The target was a secreted protein.

Target sequence: MRKQRTQRKRRMQMQPKSGNGAWWRVTGVVTALATAAAIASVAPAQAQSTAQLSAWVSDGWGGGTITSQPAGINCHQSAWDPYATNEPQPYPTGTCTATFEVGTRVTFTATPDTGSYLNDGPTPNPATIRTGYNFTWVMFCPTDGLCSAG

Starting binder sequence: MKVYEFLAEDADATLERIAEILGGIDPDEVEEKDISGLLAADSPEDADIRSILRRDRERGALYLYIEVPSSARGRAFMERHGELFALFPRSRVV

Structure prediction before any mutation:
């Protein structure tokens, strides 16, 4: 048994289409008038109604929770003291990445754990969801220690 | 300097997606690969940011480490490369 030719890919034929042609960069259209639909031809199915948002909560050494309205984000970071342990900062838990309709105005609430405080963010807040990738940043810090390495 | 560690739990699928986004990467060959040059190619302001992929075959996971001068620079960098960083649902400071 010495077949290591794992060929799950069908075609490696090189059709190096330009990948991201400029075609779909056709600017959306702003027409408020009785312009019924002249735009249908430029609406790629890809201009989809939803997009991802990630909450980044690990930038400080404190702990806390960030939640969203509408619901989707519910993400908790535990406090971590690098001088009290050799273990790395724990990863956050819960739902730290979620999908929303494009154009949704997402509002965040940041609640520090006991022993921590909200040092910065969430930013942006609110976040208006756009196509592509959306992020918000929040920093929790311990009340009685360093907030981060520097 | 500040180092962020990003984690994706499915290294194979993630590396295939990274190869589609960045080019110049053979997903089957990655064990530890510096991708700083690929990410800075059109962005001179990122020339001092190091970005390293590391595969953990025991867990089947993929790590991305970035070393940035500050949190603000890290935020801007991650937003510029949002398609890449969206592949990594977890991150922490190391």
């Amino acid at each position: 048994m010495r077949k290591q030719r794992t060929q799950r890919k069908r075609r490696m034929q090189m059709q190096p289409k330009s990948g991201n042609g400029a075609w779909w960069r056709v600017t959306g259209v702003v027409t408020a008038l009785a312009t019924a639909a002249a735009i249908a031809s430029v609406a790629p199915a890809q201009a989809q109604s939803t997009a991802q948002l990630s909450a980044w909560v690990s930038d400080g050494w404190g702990g806390g929770t960030i939640t969203s309205q509408p619901a989707g984000i519910n993400c908790h970071q535990s406090a971590w003291d690098p001088y009290a342990t050799n273990e790395p900062q724990p990863y956050p838990t819960g739902t730290c990445t979620a999908t929303f309709e494009v154009g949704t105005r997402v509002t965040f609430t940041a609640t520090p754990d006991t022993g921590s405080y909200l040092n910065d963010g969430p930013t942006p807040n609110p976040a208006t969801i756009r196509t592509g990738y959306n992020f918000t940043w929040v920093m929790f810090c311990p009340t009685d220690g360093l907030c981060s390495a520097g | 300097m500040k180092v962020y560690e990003f984690l994706a739990e499915d290294a194979d699928a993630t590396l295939e997606r990274i190869a589609e986004i960045l080019g110049g990467i053979d997903p089957d060959e990655v064990e530890e690969k510096d991708i700083s040059g690929l990410l800075a190619a059109d962005s001179p302001e990122d020339a001092d940011i190091r970005s390293i992929l590391r595969r953990d075959r025991e867990r089947g996971a993929l790590y991305l480490y970035i070393e940035v001068p500050s949190s603000a620079r890290g935020r801007a960098f991650m937003e510029r490369h949002g398609e890449l960083f969206a592949l990594f649902p977890r991150s922490r400071v190391v």

All structures and outcomes here were computed rather than measured, with the effect of each replacement inferred from a predicted complex.

## Trial 1: G74→L

Binding after G74→L was predicted to be stronger. Glycine, in the binder's third helix, had made no consistent contact, whereas leucine lay against target W56. The binder shifted, bringing its M78 onto target F135 and its F85 onto target Y133, while its R75 lost salt bridges to target D59 and D120. Better nonpolar coverage of the aromatic rings probably outweighed those losses. This design became the incumbent.

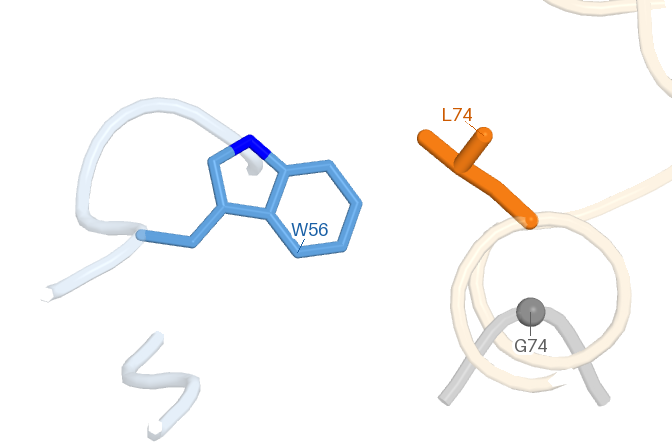
G74→L beside target W56, with the old side chain gray, the new one orange and target residues blue. The close-ups each come from a single predicted structure, whose polar contacts are dashed; the description keeps to bonds found in a majority of the models.

## Trial 2: A86→S

The modelled outcome of A86→S was essentially no change in engagement of the target. Serine, in the binder's fourth helix, kept alanine's contact with target Y133 and added a backbone hydrogen bond to target Q52 as the binder repositioned. The extra bond brought no evident benefit, and the incumbent stayed.

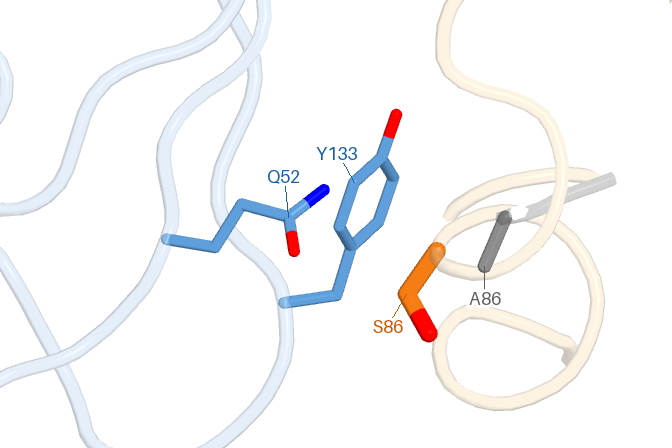
A86→S with target Q52 and Y133.

## Trial 3: G23→M

G23→M was predicted to be affinity-neutral. This binder loop position grazed target R8 as glycine and target Q4 as methionine, so the longer side chain apparently found little to grip. It was not kept.

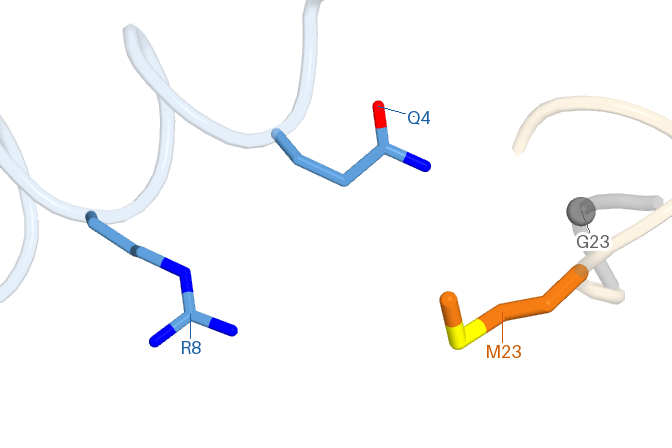
G23→M with target Q4 and R8.

## Trial 4: A86→E

Predicted binding after A86→E was stronger. Glutamate retained the packing against target Y133 and gained a backbone hydrogen bond to target Q52. Serine had done the same to no advantage, so these contacts did not explain the gain. E86 joined L74 in the incumbent.

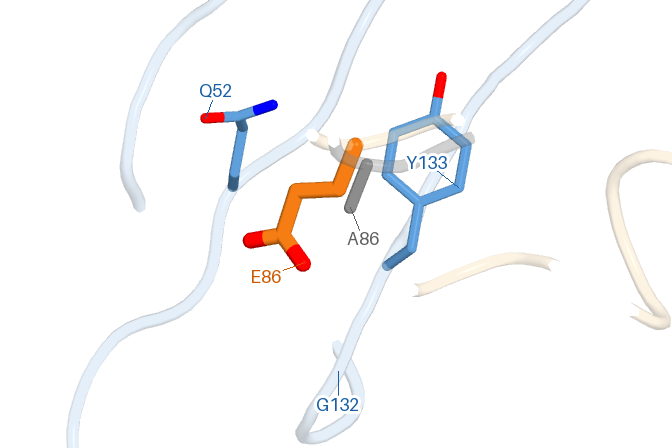
A86→E with target Q52, G132 and Y133.

## Trial 5: R75→L

R75→L left computed engagement of the target about the same. Arginine, in the binder's third helix, had rested on target W56, F135 and W137. Leucine kept F135 and W137 in a shifted arrangement, and binder E86 lost its bond to target Q52. Position 75 seemed to supply mainly packing surface, which either residue could offer. The incumbent retained arginine.

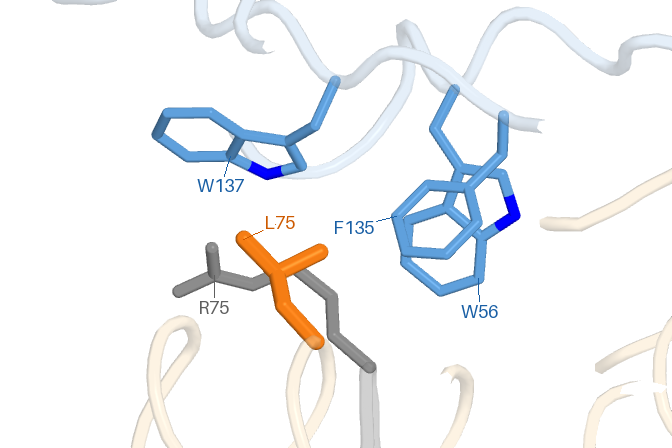
R75→L with target W56, F135 and W137.

## Trial 6: G82→P

The prediction for G82→P was reduced affinity. Glycine, in the binder's fourth helix, had only brushed target Y133. Proline pressed against that ring, but binder F85 lost its own contact with it, and binder E86 lost its bond to target Q52. The added bulk may have displaced these neighbours, and proline can also strain a helix. Glycine stayed.

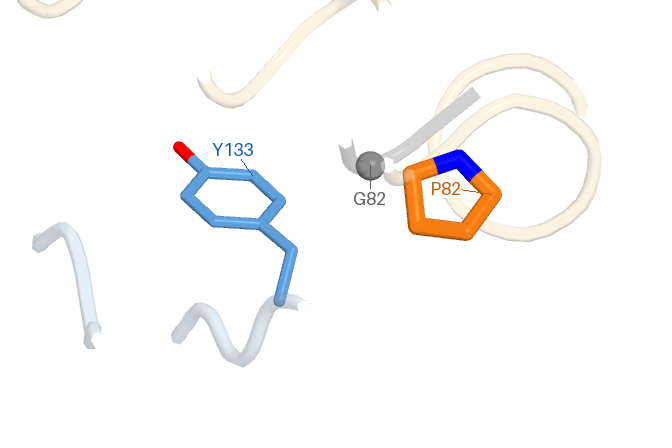
G82→P beside target Y133.

## Trial 7: Y4→H and E79→V

Binding after Y4→H and E79→V was expected to be weaker. In the binder's first strand, histidine kept tyrosine's contact with target W56 but neither packed against nor hydrogen-bonded to target D59. In the third helix, valine touched target F135 as glutamate had. Binder R75 regained its salt bridge to target D120 but left W56. Losing the hold of position 4 on D59 was a plausible cause, though the replacements were not tested separately. Neither was kept.

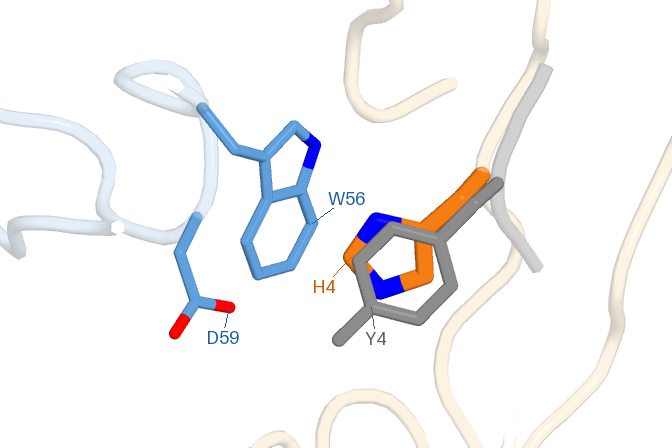
Y4→H with target W56 and D59.

## Trial 8: P89→T

For P89→T, the computed outcome was improved engagement of the target. Proline, in the binder's fifth strand, had skimmed target T97, and threonine was only marginally in touch with target W56, C96 and T97. The larger changes lay elsewhere: binder Y4, L74 and R75 left W56, binder F6 settled onto it, and binder Y4 and S71 met target W137. Threonine suits a strand better than proline does and may have allowed this repacking. T89 entered the incumbent.

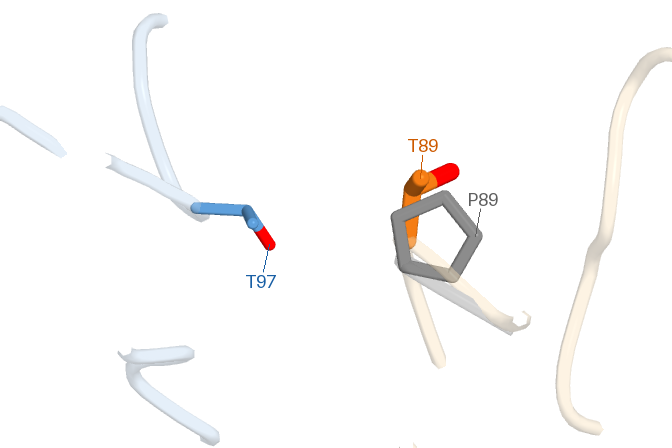
P89→T beside target T97.

## Trial 9: G82→M

G82→M was predicted to reduce affinity sharply. Unlike glycine, methionine lay against target Y133 and F135, but binder M78 and F85 came off Y133, and binder E79 lost a salt bridge to target R130. As with proline, filling this space cost the F85 contact, suggesting that glycine let the helix sit close to the target. The incumbent was unchanged.

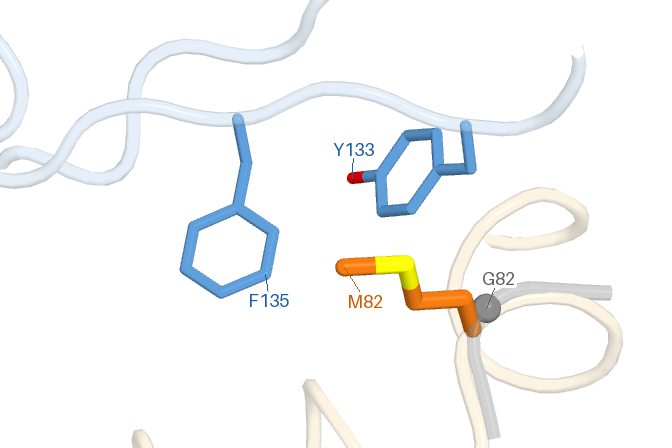
G82→M with target Y133 and F135.

## Trial 10: R90→E

Modelled binding after R90→E was much weaker. Arginine, in the binder's fifth strand, had packed against target Y91 and hydrogen-bonded to the backbone of target P92 and G94. Glutamate kept only the packing, and binder E86 lost its bond to target Q52. Arginine can donate hydrogen bonds to backbone carbonyls while glutamate cannot, which probably accounted for the loss. Arginine remained.

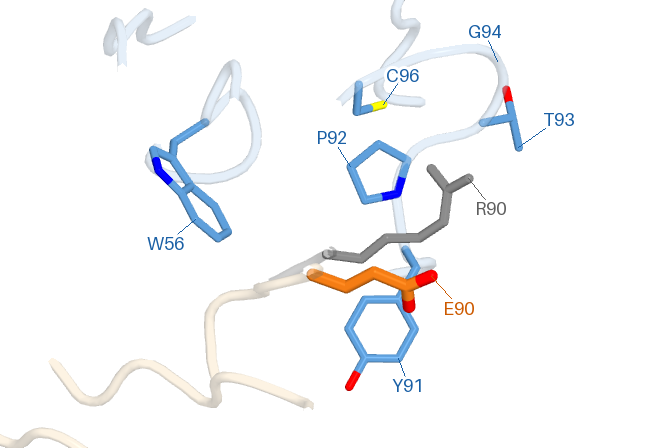
R90→E with target Y91, P92, G94 and nearby residues.

## Trial 11: R92→Y

The predicted outcome of R92→Y was a large loss of engagement. This arginine, on the same binder strand, had lain along target P88, Q89 and Y91 and hydrogen-bonded to the Q89 backbone. Tyrosine lost P88 and that bond. The binder also moved, breaking hydrogen bonds from its E5 to target Y91 and from its R90 to target P92. A rigid ring apparently could not follow the loop as arginine had, and it was discarded.

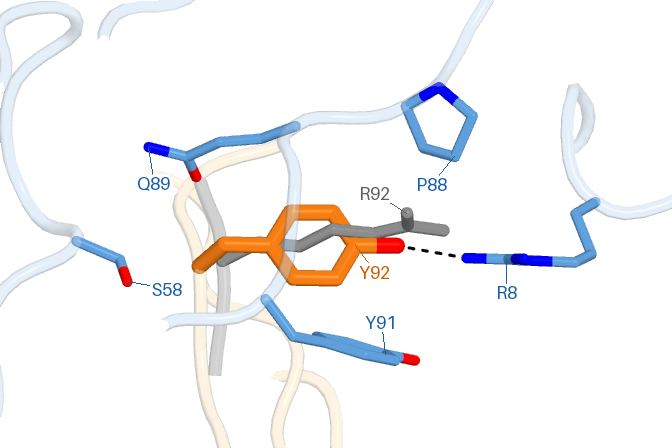
R92→Y with target P88, Q89 and Y91, the old binder laid onto the new pose.

## Trial 12: R75→Q and R90→Y

Together, R75→Q and R90→Y were computed to be strongly affinity-reducing. Binder R75 had covered target F135 and W137, while binder R90 had held the target loop around Y91. The variant could not be placed reliably, so its contacts were unknown. Earlier trials made position 90 the likelier culprit, but the two effects could not be separated. The incumbent stood.

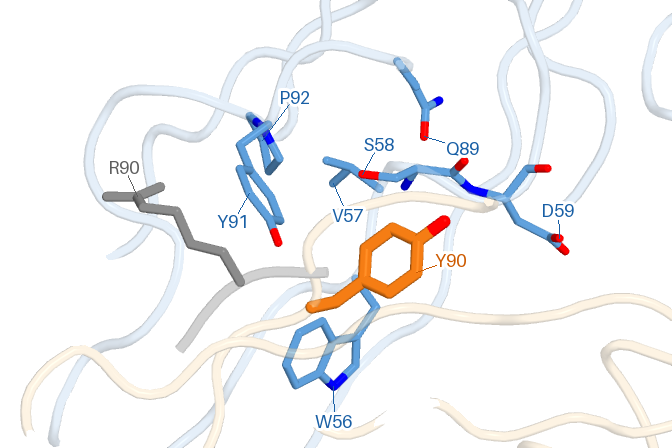
R90→Y with target W56, Y91, P92 and nearby residues, the variant laid onto the incumbent's pose.

## Trial 13: R92→Q

Binding after R92→Q was predicted to be far weaker. Like tyrosine, glutamine stayed against target Q89 and Y91 but lost P88 and the hydrogen bond to the Q89 backbone. Binder R90 also lost its bond to target G94. Since neither an aromatic nor a flexible polar residue substituted, arginine's reach and charged, hydrogen-donating tip seemed important. R92 was retained.

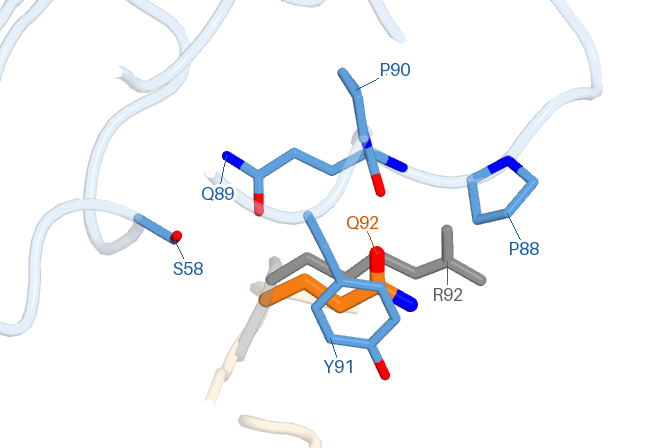
R92→Q with target P88, Q89 and Y91.

## Trial 14: E86→A and T89→V

E86→A with T89→V lowered modelled engagement of the target. Alanine preserved glutamate's contacts with target Q52 and Y133, and valine formed a backbone hydrogen bond to target T97, which threonine had only skimmed. However, the binder shifted, and its Y4 and L74 left target W137. The loss agreed with the earlier preference for glutamate at 86, though valine may have contributed. Both replacements were dropped.

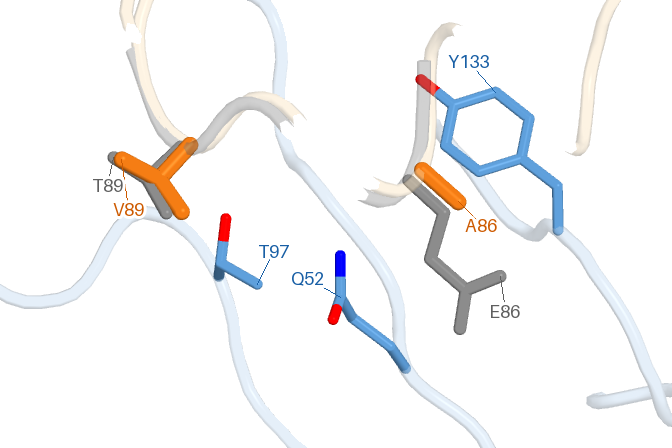
E86→A and T89→V with target Q52, T97 and Y133.

## Trial 15: M78→A

The prediction for M78→A was roughly unchanged affinity. Methionine, in the binder's third helix, had spanned target W56, Y133, F135 and W137, whereas alanine reached only W56 and F135. Binder Y4 and L74 also left W137, but binder L74 and R75 returned to W56, and binder T89 made a backbone hydrogen bond to target T97. This rearrangement may have compensated for the smaller side chain. The incumbent kept methionine.

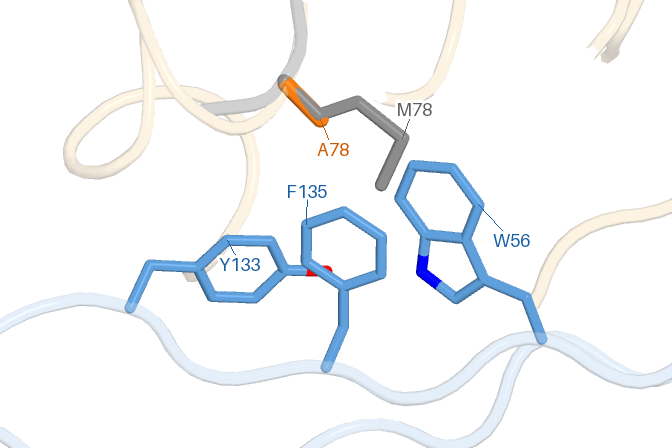
M78→A with target W56, Y133 and F135, the old binder laid onto the new pose.

## Trial 16: F88→W

Computed binding after F88→W was much weaker. Phenylalanine, in a binder loop, had been at the fringe of target S54 and W56, and tryptophan made no lasting contact. Binder Y4 and L74 left target W137, and binder E79 lost its salt bridge to target R130. The same losses had been tolerated with M78→A, so they hardly explained the size of the drop. The larger ring may have disturbed the binder's own packing. It was not kept.

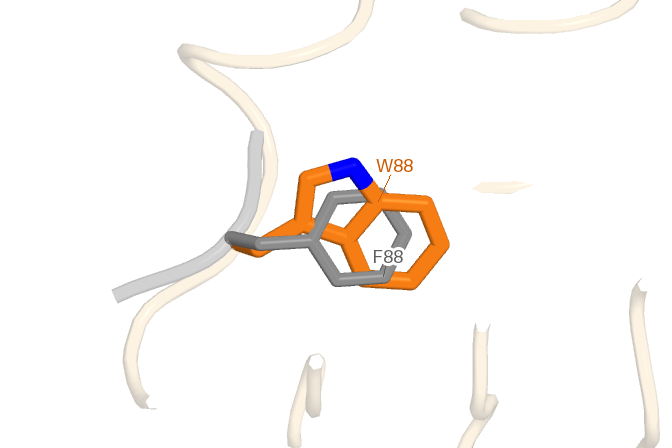
F88→W, with no target residue close enough to be drawn.

## Trial 17: Y4→F and L22→F

The expected outcome of Y4→F and L22→F was improved engagement. Binder F4 kept tyrosine's packing against target D59 and W137 without the hydrogen bond to D59, so the hydroxyl appeared dispensable. Position 22, in the binder's first helix, had no regular target contact before or after. Binder M78 left target Y133, and binder V93 left D59. The contacts did not explain the gain, and neither replacement could be credited alone. Both entered the incumbent.

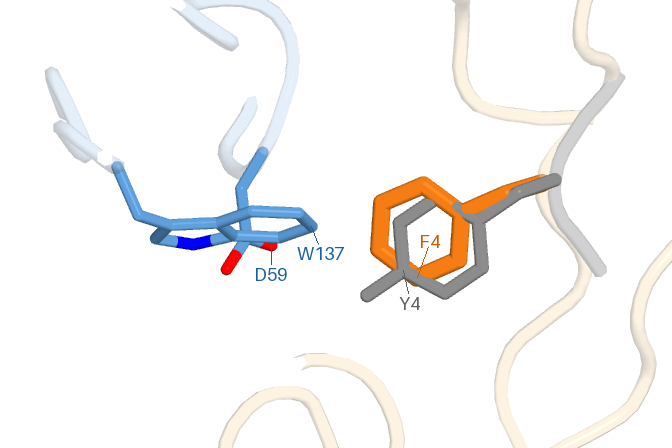
Y4→F with target D59 and W137.

## The resulting design and the target's preferences

The best design carried Y4→F, L22→F, G74→L, A86→E and P89→T. It was predicted to bind far better than the starting design, with a confidently modelled interface.

Final binder sequence: MKVFEFLAEDADATLERIAEIFGGIDPDEVEEKDISGLLAADSPEDADIRSILRRDRERGALYLYIEVPSSARLRAFMERHGELFELFTRSRVV

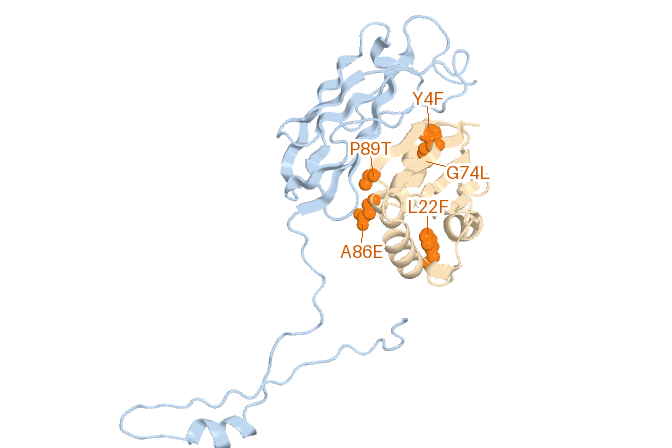
The whole final complex, with the target pale blue, the binder pale orange and the side chains that differed from the start as orange spheres.

The predictions favored long, positively charged hydrogen-bond donors at binder positions 90 and 92, where arginines held the target loop from P88 to G94. Every variant lacking either arginine fared much worse. Nearby, binder S91 and V93 made backbone hydrogen bonds to target S58 and Q89, while binder K2 and S71 provided polar partners for target D59.

They also favored broad, largely nonpolar coverage of target W56, Y133, F135 and W137, supplied by binder F4, F6, L74, R75, M78 and F85. Leucine was preferred to glycine at 74, while position 75 tolerated leucine and position 78 alanine. Glutamate was favored at 86 and threonine at 89, for less certain reasons.

Besides replacing R90 or R92, the predictions argued against adding bulk at binder G82, enlarging binder F88 to tryptophan, and combining histidine at 4 with valine at 79. A new contact was no guarantee of stronger predicted binding, particularly when neighbouring residues lost theirs.